The surface covered by this nanobody is mostly helical, with hydrophobic side chains bordered by charged loops, and belongs to an ABM domain-containing protein from Bacillales. All structures and binding outcomes here are computed predictions, with nothing measured.

Target: MMKLQVALFNWLQIHIVSEQRPDDGAAKETVQFFETILKEDHQLTSFEACLDGSDERYVITYWRDEEMSTEVFDREDAERLWQDIEANPKYNE

Starting nanobody: QVQLQESGGGLVQPGGSLRLSCAASGSISSFLSVGWYRQDPGKGRELVALIVLVDSIYYAGSVKGRFTISRDNAKNTVYLEMSSLKPEDTAVYYCNAKTFRRRSGDNNFWGQGTQVTVSS

In silico complex, binder last:
């Protein structure tokens, strides 16, 4: 079973990519894959991500029913996948 | 275009082992995901094992502990090591790869499949 922190980070990474590339169907399907893991393997009922007030970190807020929790990731780490994709011409064809 | 070629399928007795290989025409280190699906007659394709976002690995519950997915980036090859095989593992096994592209439709690639039959 993929650990929750790993699933949240992977979800965040591909979520950022999918938001920046709305017509990349494989990215969208991969977001849905990690969302299924979060909901089915970790019983999350909802989750969302936003930048904090400094714009330096992403805060994921997630719920198991009424129980709220947070996880925080450095923005540079969370956005590195997207930056790598944008830097590689073959992905932008 | 990514081309995928599976090999290693065959007939094996229950409790036996097989190793499937999937040779890719592109660099597998740059794929969004690569993995194995299987299909019983009359059903849709079922995910078996997946390498996604570089090195995150997922297994379907029915194969966890018996199957191992791995890759060799230098050979552009993905493997599925299958052990403790059961008759219910009988299926056509398909290699699948997903890549990043601006346009959908051309970023999800399938091999032609290889038959695995587990029977005494």
């Amino acid at each position: 079973m993929m650990k929750l922190q790993v699933a949240l980070f992977n979800w965040l990474q591909i979520h950022i990519v999918s938001e920046q590339r709305p017509d990349d169907g494989a990215a969208k399907e991969t977001v849905q894959f990690f969302e299924t893991i979060l909901k089915e393997d970790h019983q999350l009922t909802s989750f969302e991500a936003c930048l904090d007030g400094s714009d330096e970190r992403y805060v994921i807020t997630y719920w198991r029913d009424e129980e709220m929790s947070t996880e925080v990731f450095d923005r540079e780490d969370a956005e590195r996948l997207w930056q790598d994709i944008e830097a590689n011409p073959k992905y932008n064809e | 275009q990514v081309q995928l070629q599976e090999s290693g399928g065959g007939l094996v007795q229950p409790g036996g082992s097989l190793r499937l290989s999937c040779a890719a025409s592109g660099s597998i280190s740059s794929f969004l995901s690569v993995g194995w699906y299987r299909q019983d007659p009359g059903k849709g394709r079922e995910l078996v094992a997946l390498i996604v976002l570089v090195d995150s690995i997922y297994y379907a519950g029915s194969v966890k502990g018996r199957f191992t997915i791995s890759r060799d980036n230098a050979k552009n090859t993905v493997y599925l090591e299958m052990s403790s095989l059961k008759p219910e593992d009988t299926a056509v096994y398909y290699c699948n790869a997903k890549t990043f592209r601006r346009r959908s439709g051309d970023n999800n690639f399938w091999g032609q499949g290889t038959q695995v039959t587990v029977s005494s």

Numbering runs sequentially along each chain. Each trial is compared with the parent sequence, the best design up to that point. Substitutions are always in the binder, and the residues they contact are the target's.

Problem: What does Val52Trp + Phe100Ser do to predicted affinity? Val52 in CDR2 touches the target's Phe34, and Phe100 in CDR3 nestles among Ile14, Val17, Leu81, Ile85 and Tyr91.

Solution: It reduces it. Trp52 reaches more of the target and hydrogen-bonds to Asn10. Ser100 hydrogen-bonds to Arg21 and Asp24 but retains only Ile85 of the hydrophobic cluster. Lost burial may outweigh the new bonds, though either substitution could be responsible.

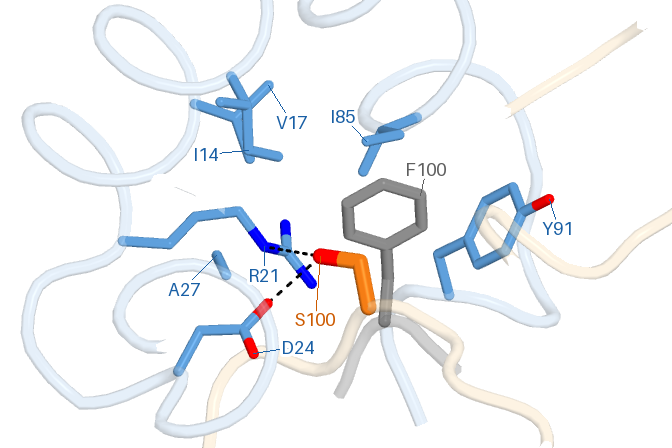
Phe100Ser near the target's Ile14, Val17, Ile85 and Tyr91, with the old side chain gray, the new one orange and target residues blue. The close-ups each come from a single predicted structure, whose polar contacts are dashed; the text goes by what most predictions agree on, which may be fewer bonds.

Problem: Does the Ser30Ile variant lose affinity? Ser30 in CDR1 makes a backbone hydrogen bond to the target's Tyr91.

Solution: Yes, a large loss is predicted. Ile30 keeps that bond and adds packing against Tyr91, so the contacts do not explain it.

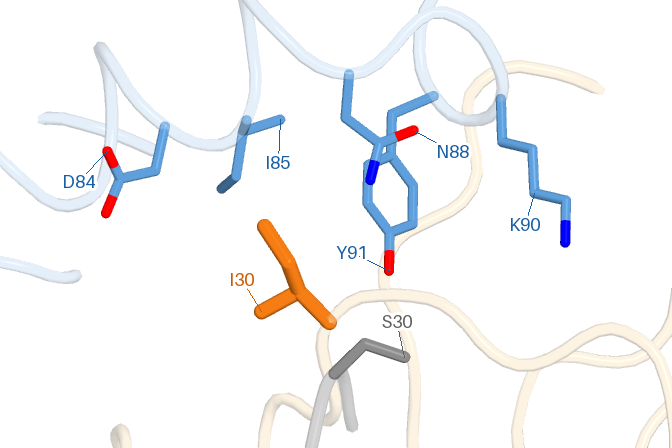
Ser30Ile beside the target's Lys90 and Tyr91.

Problem: Suppose we introduce Leu32Met in CDR1, where leucine rests against the target's Ala26 and Thr30. What happens to binding?

Solution: Predicted binding decreases sharply, and the variant cannot be placed reliably. Branched leucine may fit this helix better than flexible methionine.

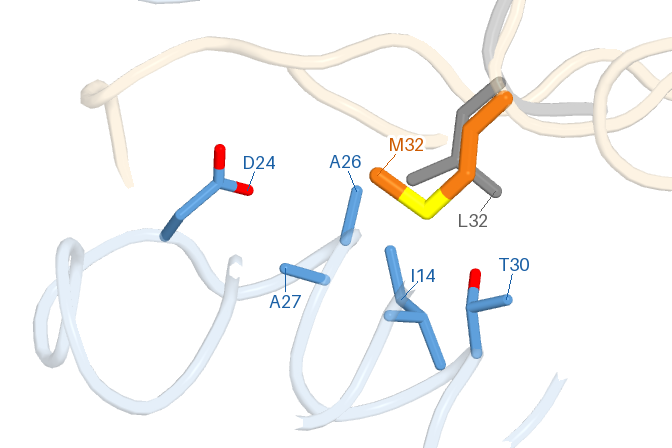
Leu32Met near the target's Ala26 and Thr30.

Problem: Does Thr99Arg improve or worsen binding? Thr99 in CDR3 only grazes the target's Asp24 and Ala26.

Solution: It improves predicted binding and enters the parent sequence. Arg99 is just as peripheral, but the binder's Phe100 now meets Asp24 and Ala27, and Arg102 packs against Asp23, while Lys98 loosens from Ala26. The benefit may be indirect, through loop shape or positive charge near an acidic patch.

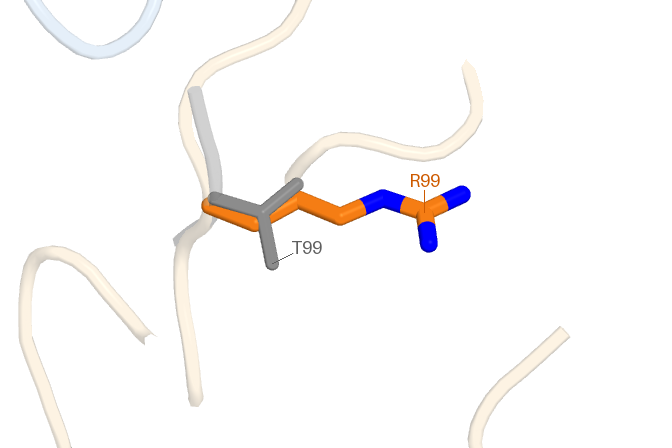
Thr99Arg, with no target residue close enough to draw.

Problem: Is Val52Phe, at the contact with the target's Phe34, affinity-enhancing, affinity-reducing or neutral?

Solution: It is predicted to be strongly affinity-reducing. Phe52 touches Thr30, Phe33 and Phe34, but the binder's Leu53 loses Asn10 and Phe34, and Phe100 loses Leu81. The ring probably displaces its neighbours.

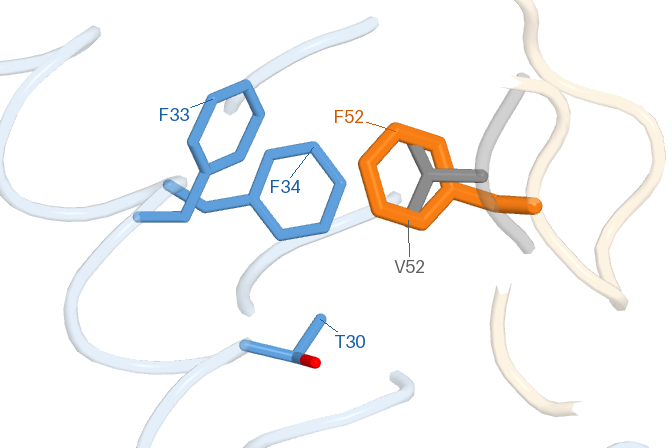
Val52Phe beside the target's Thr30, Phe33 and Phe34.

Problem: What happens to affinity with Leu50Phe + Arg102Tyr? Leu50 in CDR2 touches the target's Phe33. Arg102 in CDR3 salt-bridges to Asp23, hydrogen-bonds to Asn92 and lies against the like-charged Arg21.

Solution: Modelled affinity falls. Phe50 finds no consistent partner, and Tyr102 trades the polar bonds for packing against Lys90 and Tyr91. Either loss could matter.

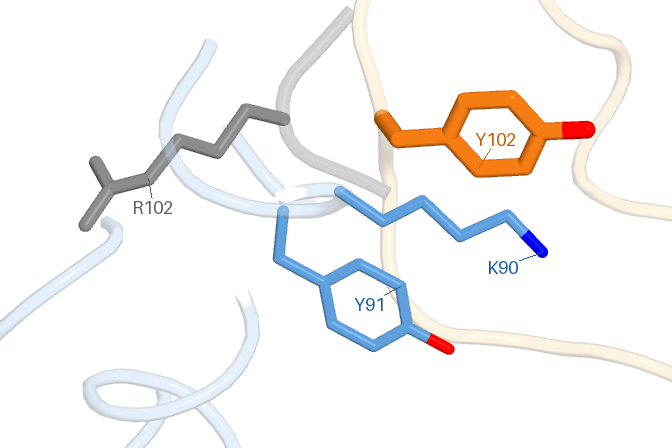
Arg102Tyr near the target's Lys90 and Tyr91, with the old binder laid onto the new pose.

Problem: What does Leu32Met do now that the parent sequence carries Arg99? Leu32 still contacts the target's Ala26 and Thr30.

Solution: It greatly reduces predicted affinity. Met32 adds Ile14 and Ala27, while the binder's Arg102 loses packing against Asp23. Fit seems to matter more here than reach.

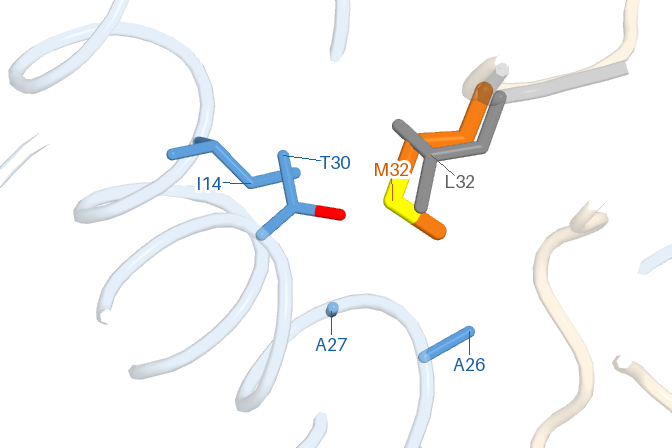
Leu32Met among the target's Ile14, Ala26, Ala27 and Thr30.

Problem: Does Ser30Leu + Arg102His cost affinity? Ser30 hydrogen-bonds to the target's Lys90 and Tyr91, and Arg102 bonds to Asp23 and Asn92.

Solution: Yes, predicted affinity is lost. Leu30 rests against Lys90 and Tyr91 without those bonds, and His102 only skims the surface. Both give up polar interactions, which may explain the drop.

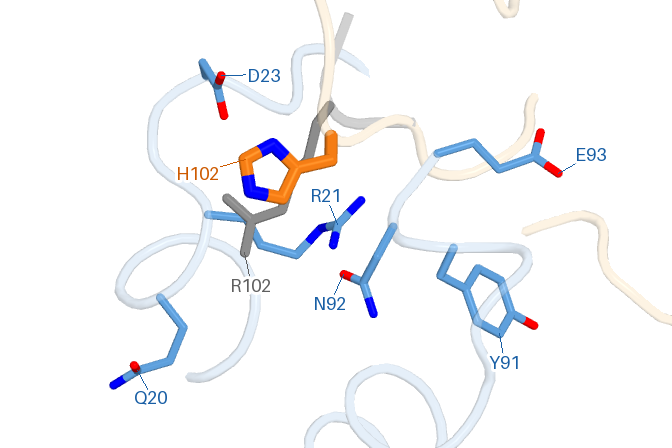
Arg102His near the target's Arg21, Asp23 and Asn92.

Problem: Suppose we introduce Leu32Lys + Lys98Ile. Leu32 lies against the target's Ala26 and Thr30, and Lys98 in CDR3 brushes Ala26 and Glu29. How does binding respond?

Solution: Predicted binding drops steeply, with no dependable model of the complex. Burying a charge at position 32 and removing one near Glu29 are both plausible causes.

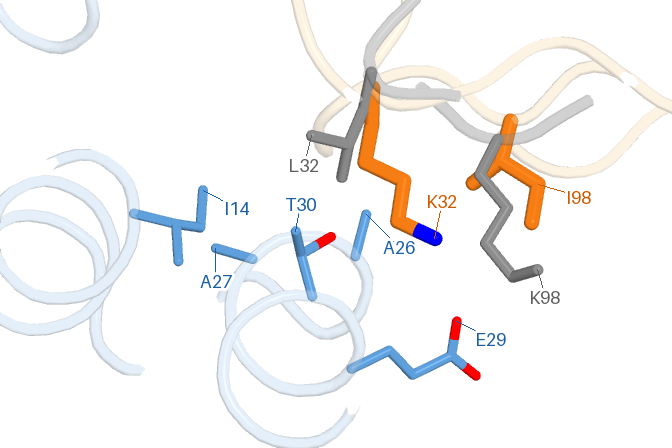
Leu32Lys + Lys98Ile near the target's Ala26, Glu29 and Thr30.

Problem: Does Ile57Val help or hurt? Ile57 in CDR2 scarcely reaches the target's Met2.

Solution: Neither; predicted binding is about the same, and the parent sequence keeps isoleucine. Val57 is equally remote, so trimming a methyl group probably changes little.

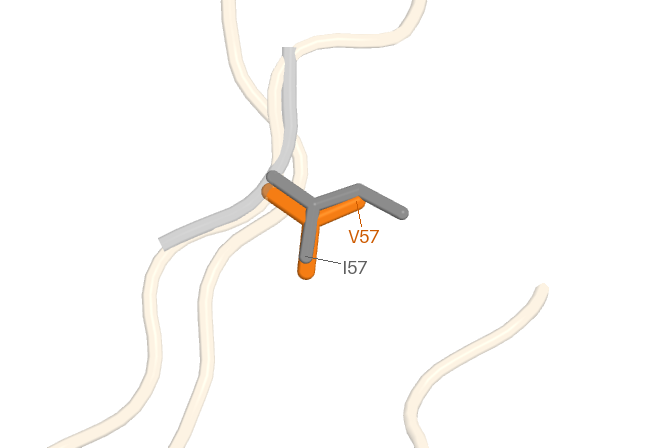
Ile57Val, with no target residue near enough to show.

Problem: How would you categorise Tyr58Leu? Tyr58 in CDR2 covers the target's Phe33 and Ile37.

Solution: It is strongly affinity-reducing in the prediction. Leu58 keeps Ile37 but loses Phe33, suggesting that a broad aromatic ring is needed to span both.

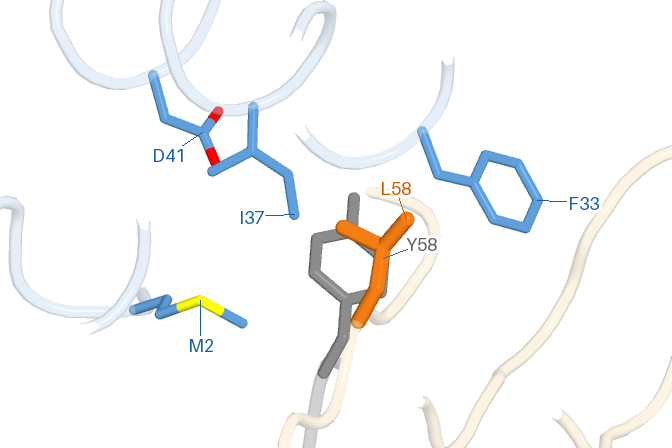
Tyr58Leu beside the target's Phe33 and Ile37.

Problem: What happens to affinity when Ile57Trp is introduced, at the faint contact with the target's Met2?

Solution: Predicted affinity falls a long way. Trp57 remains peripheral, so its contacts offer no explanation. Its bulk might disturb CDR2 itself.

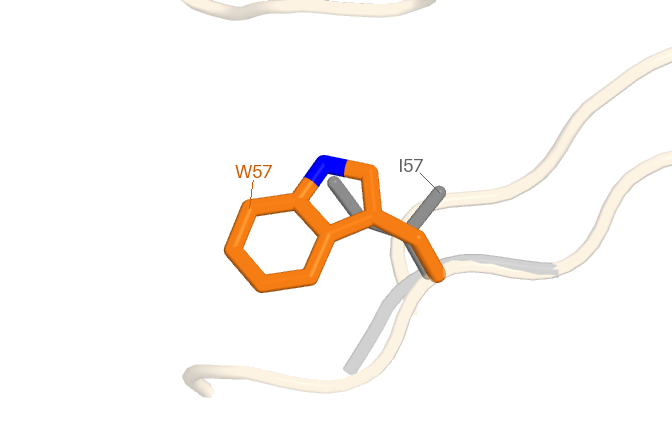
Ile57Trp, with no target residue within drawing range.

Problem: What does Ser56Trp + Arg103Lys do to affinity? Ser56 in CDR2 hydrogen-bonds to the target's Asn10, and Arg103 in CDR3 grazes Glu93.

Solution: It reduces predicted affinity severely, leaving the binding geometry uncertain. Replacing a small hydroxyl side chain with a bulky ring is the likelier cause, but the pair is not separated.

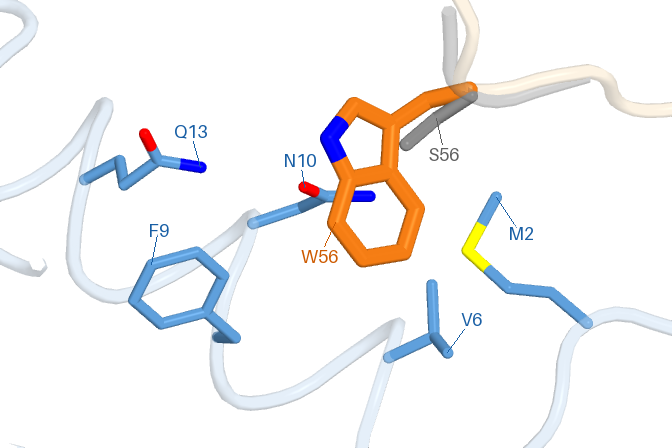
Ser56Trp near the target's Met2, Asn10 and Gln13, with the variant laid onto the earlier design's pose.

Problem: Does the Arg103Gly variant lose affinity? Arg103 has only that passing contact with the target's Glu93.

Solution: No, it gains predicted affinity and becomes the parent sequence. The Gly103 backbone hydrogen-bonds to Asp23, including its main chain. Glycine's flexibility probably lets CDR3 turn closer to this loop.

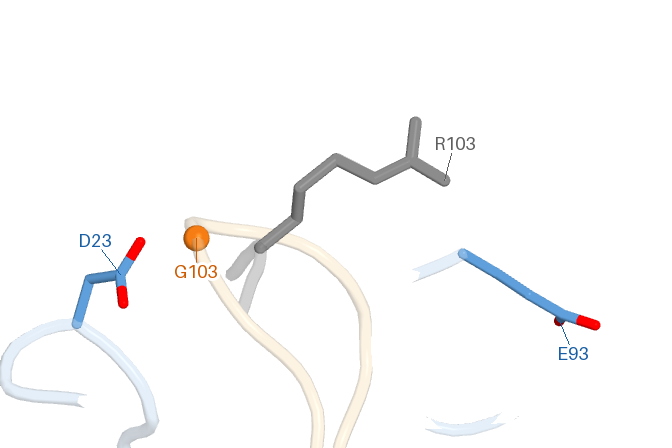
Arg103Gly near the target's Asp23 and Glu93.

Problem: Suppose we introduce Ser30Tyr + Phe100Leu. Ser30 meets the target's Lys90 and Tyr91, while Phe100 fills the hydrophobic cluster and touches Asp24 and Ala27. What happens to binding?

Solution: Predicted binding decreases. Tyr30 keeps serine's contacts, but Leu100 no longer reaches Ile14, Val17 or Leu81. An underfilled pocket is a likely reason, although Tyr30 may contribute.

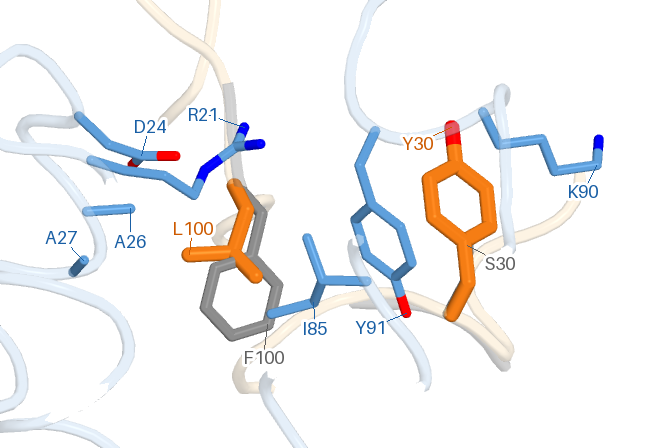
Phe100Leu + Ser30Tyr near the target's Ile85, Lys90 and Tyr91.

Problem: Does Leu53Glu improve or worsen binding? Leu53 in CDR2 sits against the target's Asn10, Ile14 and Phe34.

Solution: It worsens predicted binding greatly, and no reliable arrangement emerges. A carboxylate would probably shed water here without finding a compensating charge.

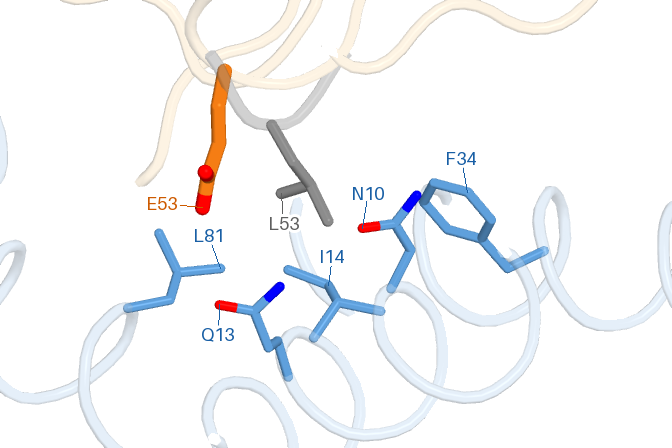
Leu53Glu among the target's Asn10, Ile14 and Phe34.

Problem: Is Ser56Thr + Asn107Tyr enhancing, reducing or neutral? Ser56 hydrogen-bonds to the target's Asn10, and Asn107 in CDR3 touches Ala26.

Solution: It is predicted to enhance affinity, and both substitutions join the parent sequence. Thr56 keeps the bond and adds Met2. Tyr107 lies along Gly25, Ala26 and Glu29, hydrogen-bonding to the last, although the binder's Phe100 loses Asp24 and Ala27. Each pairs extra packing with a hydroxyl group, so either or both may help.

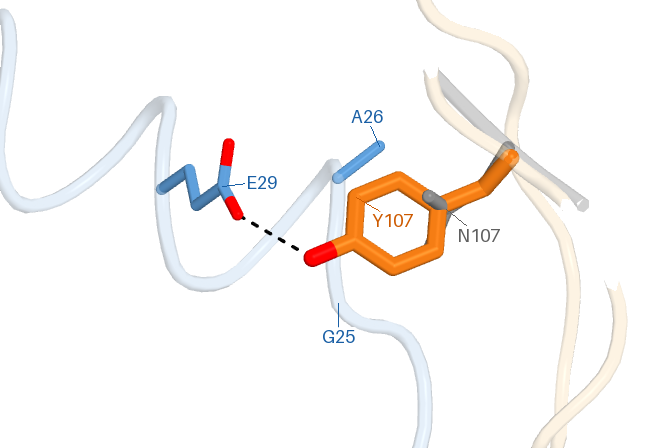
Asn107Tyr beside the target's Gly25, Ala26 and Glu29.

Problem: What happens to affinity when Val52Glu is introduced, where valine meets the target's Phe34?

Solution: Modelled affinity falls sharply. Glu52 touches Phe33 instead, and a charge probably suits this aromatic patch poorly.

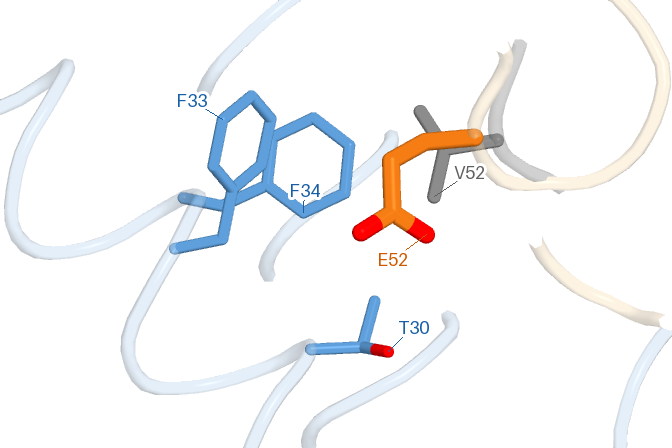
Val52Glu near the target's Thr30, Phe33 and Phe34.

The best design overall carries Ser56Thr + Thr99Arg + Arg103Gly + Asn107Tyr. It is predicted to bind far better than the starting nanobody, with a confidently modelled interface.

Final nanobody: QVQLQESGGGLVQPGGSLRLSCAASGSISSFLSVGWYRQDPGKGRELVALIVLVDTIYYAGSVKGRFTISRDNAKNTVYLEMSSLKPEDTAVYYCNAKRFRRGSGDYNFWGQGTQVTVSS

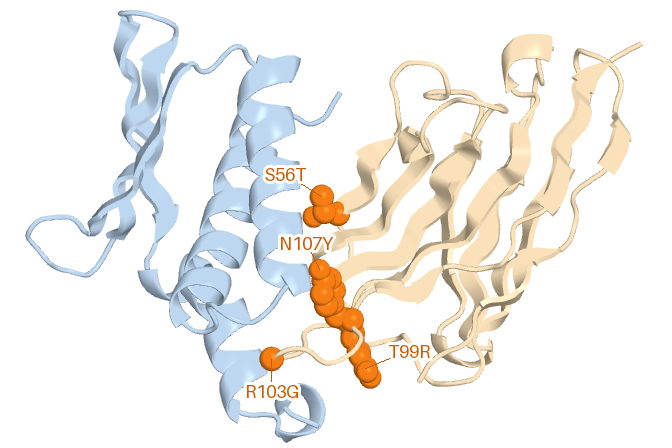
The whole final complex, with the target pale blue, the binder pale orange and side chains that differ from the start as orange spheres.

The predictions favor a closely fitted hydrophobic centre. The binder's Phe100 fills the target's Ile14, Val17, Leu81, Ile85 and Tyr91 cluster, and Leu32 fits against Ala26 and Thr30. Compact aliphatic side chains at binder positions 50, 52 and 53, with aromatic Tyr58, cover the target's Phe33, Phe34 and Ile37.

Around that centre, they favor small Ser30 by the target's Tyr91, Thr56 bonding to Asn10, and Lys98 and Tyr107 facing Glu29. Near the target's acidic Asp23 and Asp24, the preferred binder residues are Arg99, salt-bridging Arg102 and flexible Gly103, though evidence for several positions comes only from paired substitutions. The predictions argue against charge at binder positions 32, 52 and 53, methionine at 32, large side chains at 30, 52, 56 and 57, and smaller replacements for the rings at 58 and 100.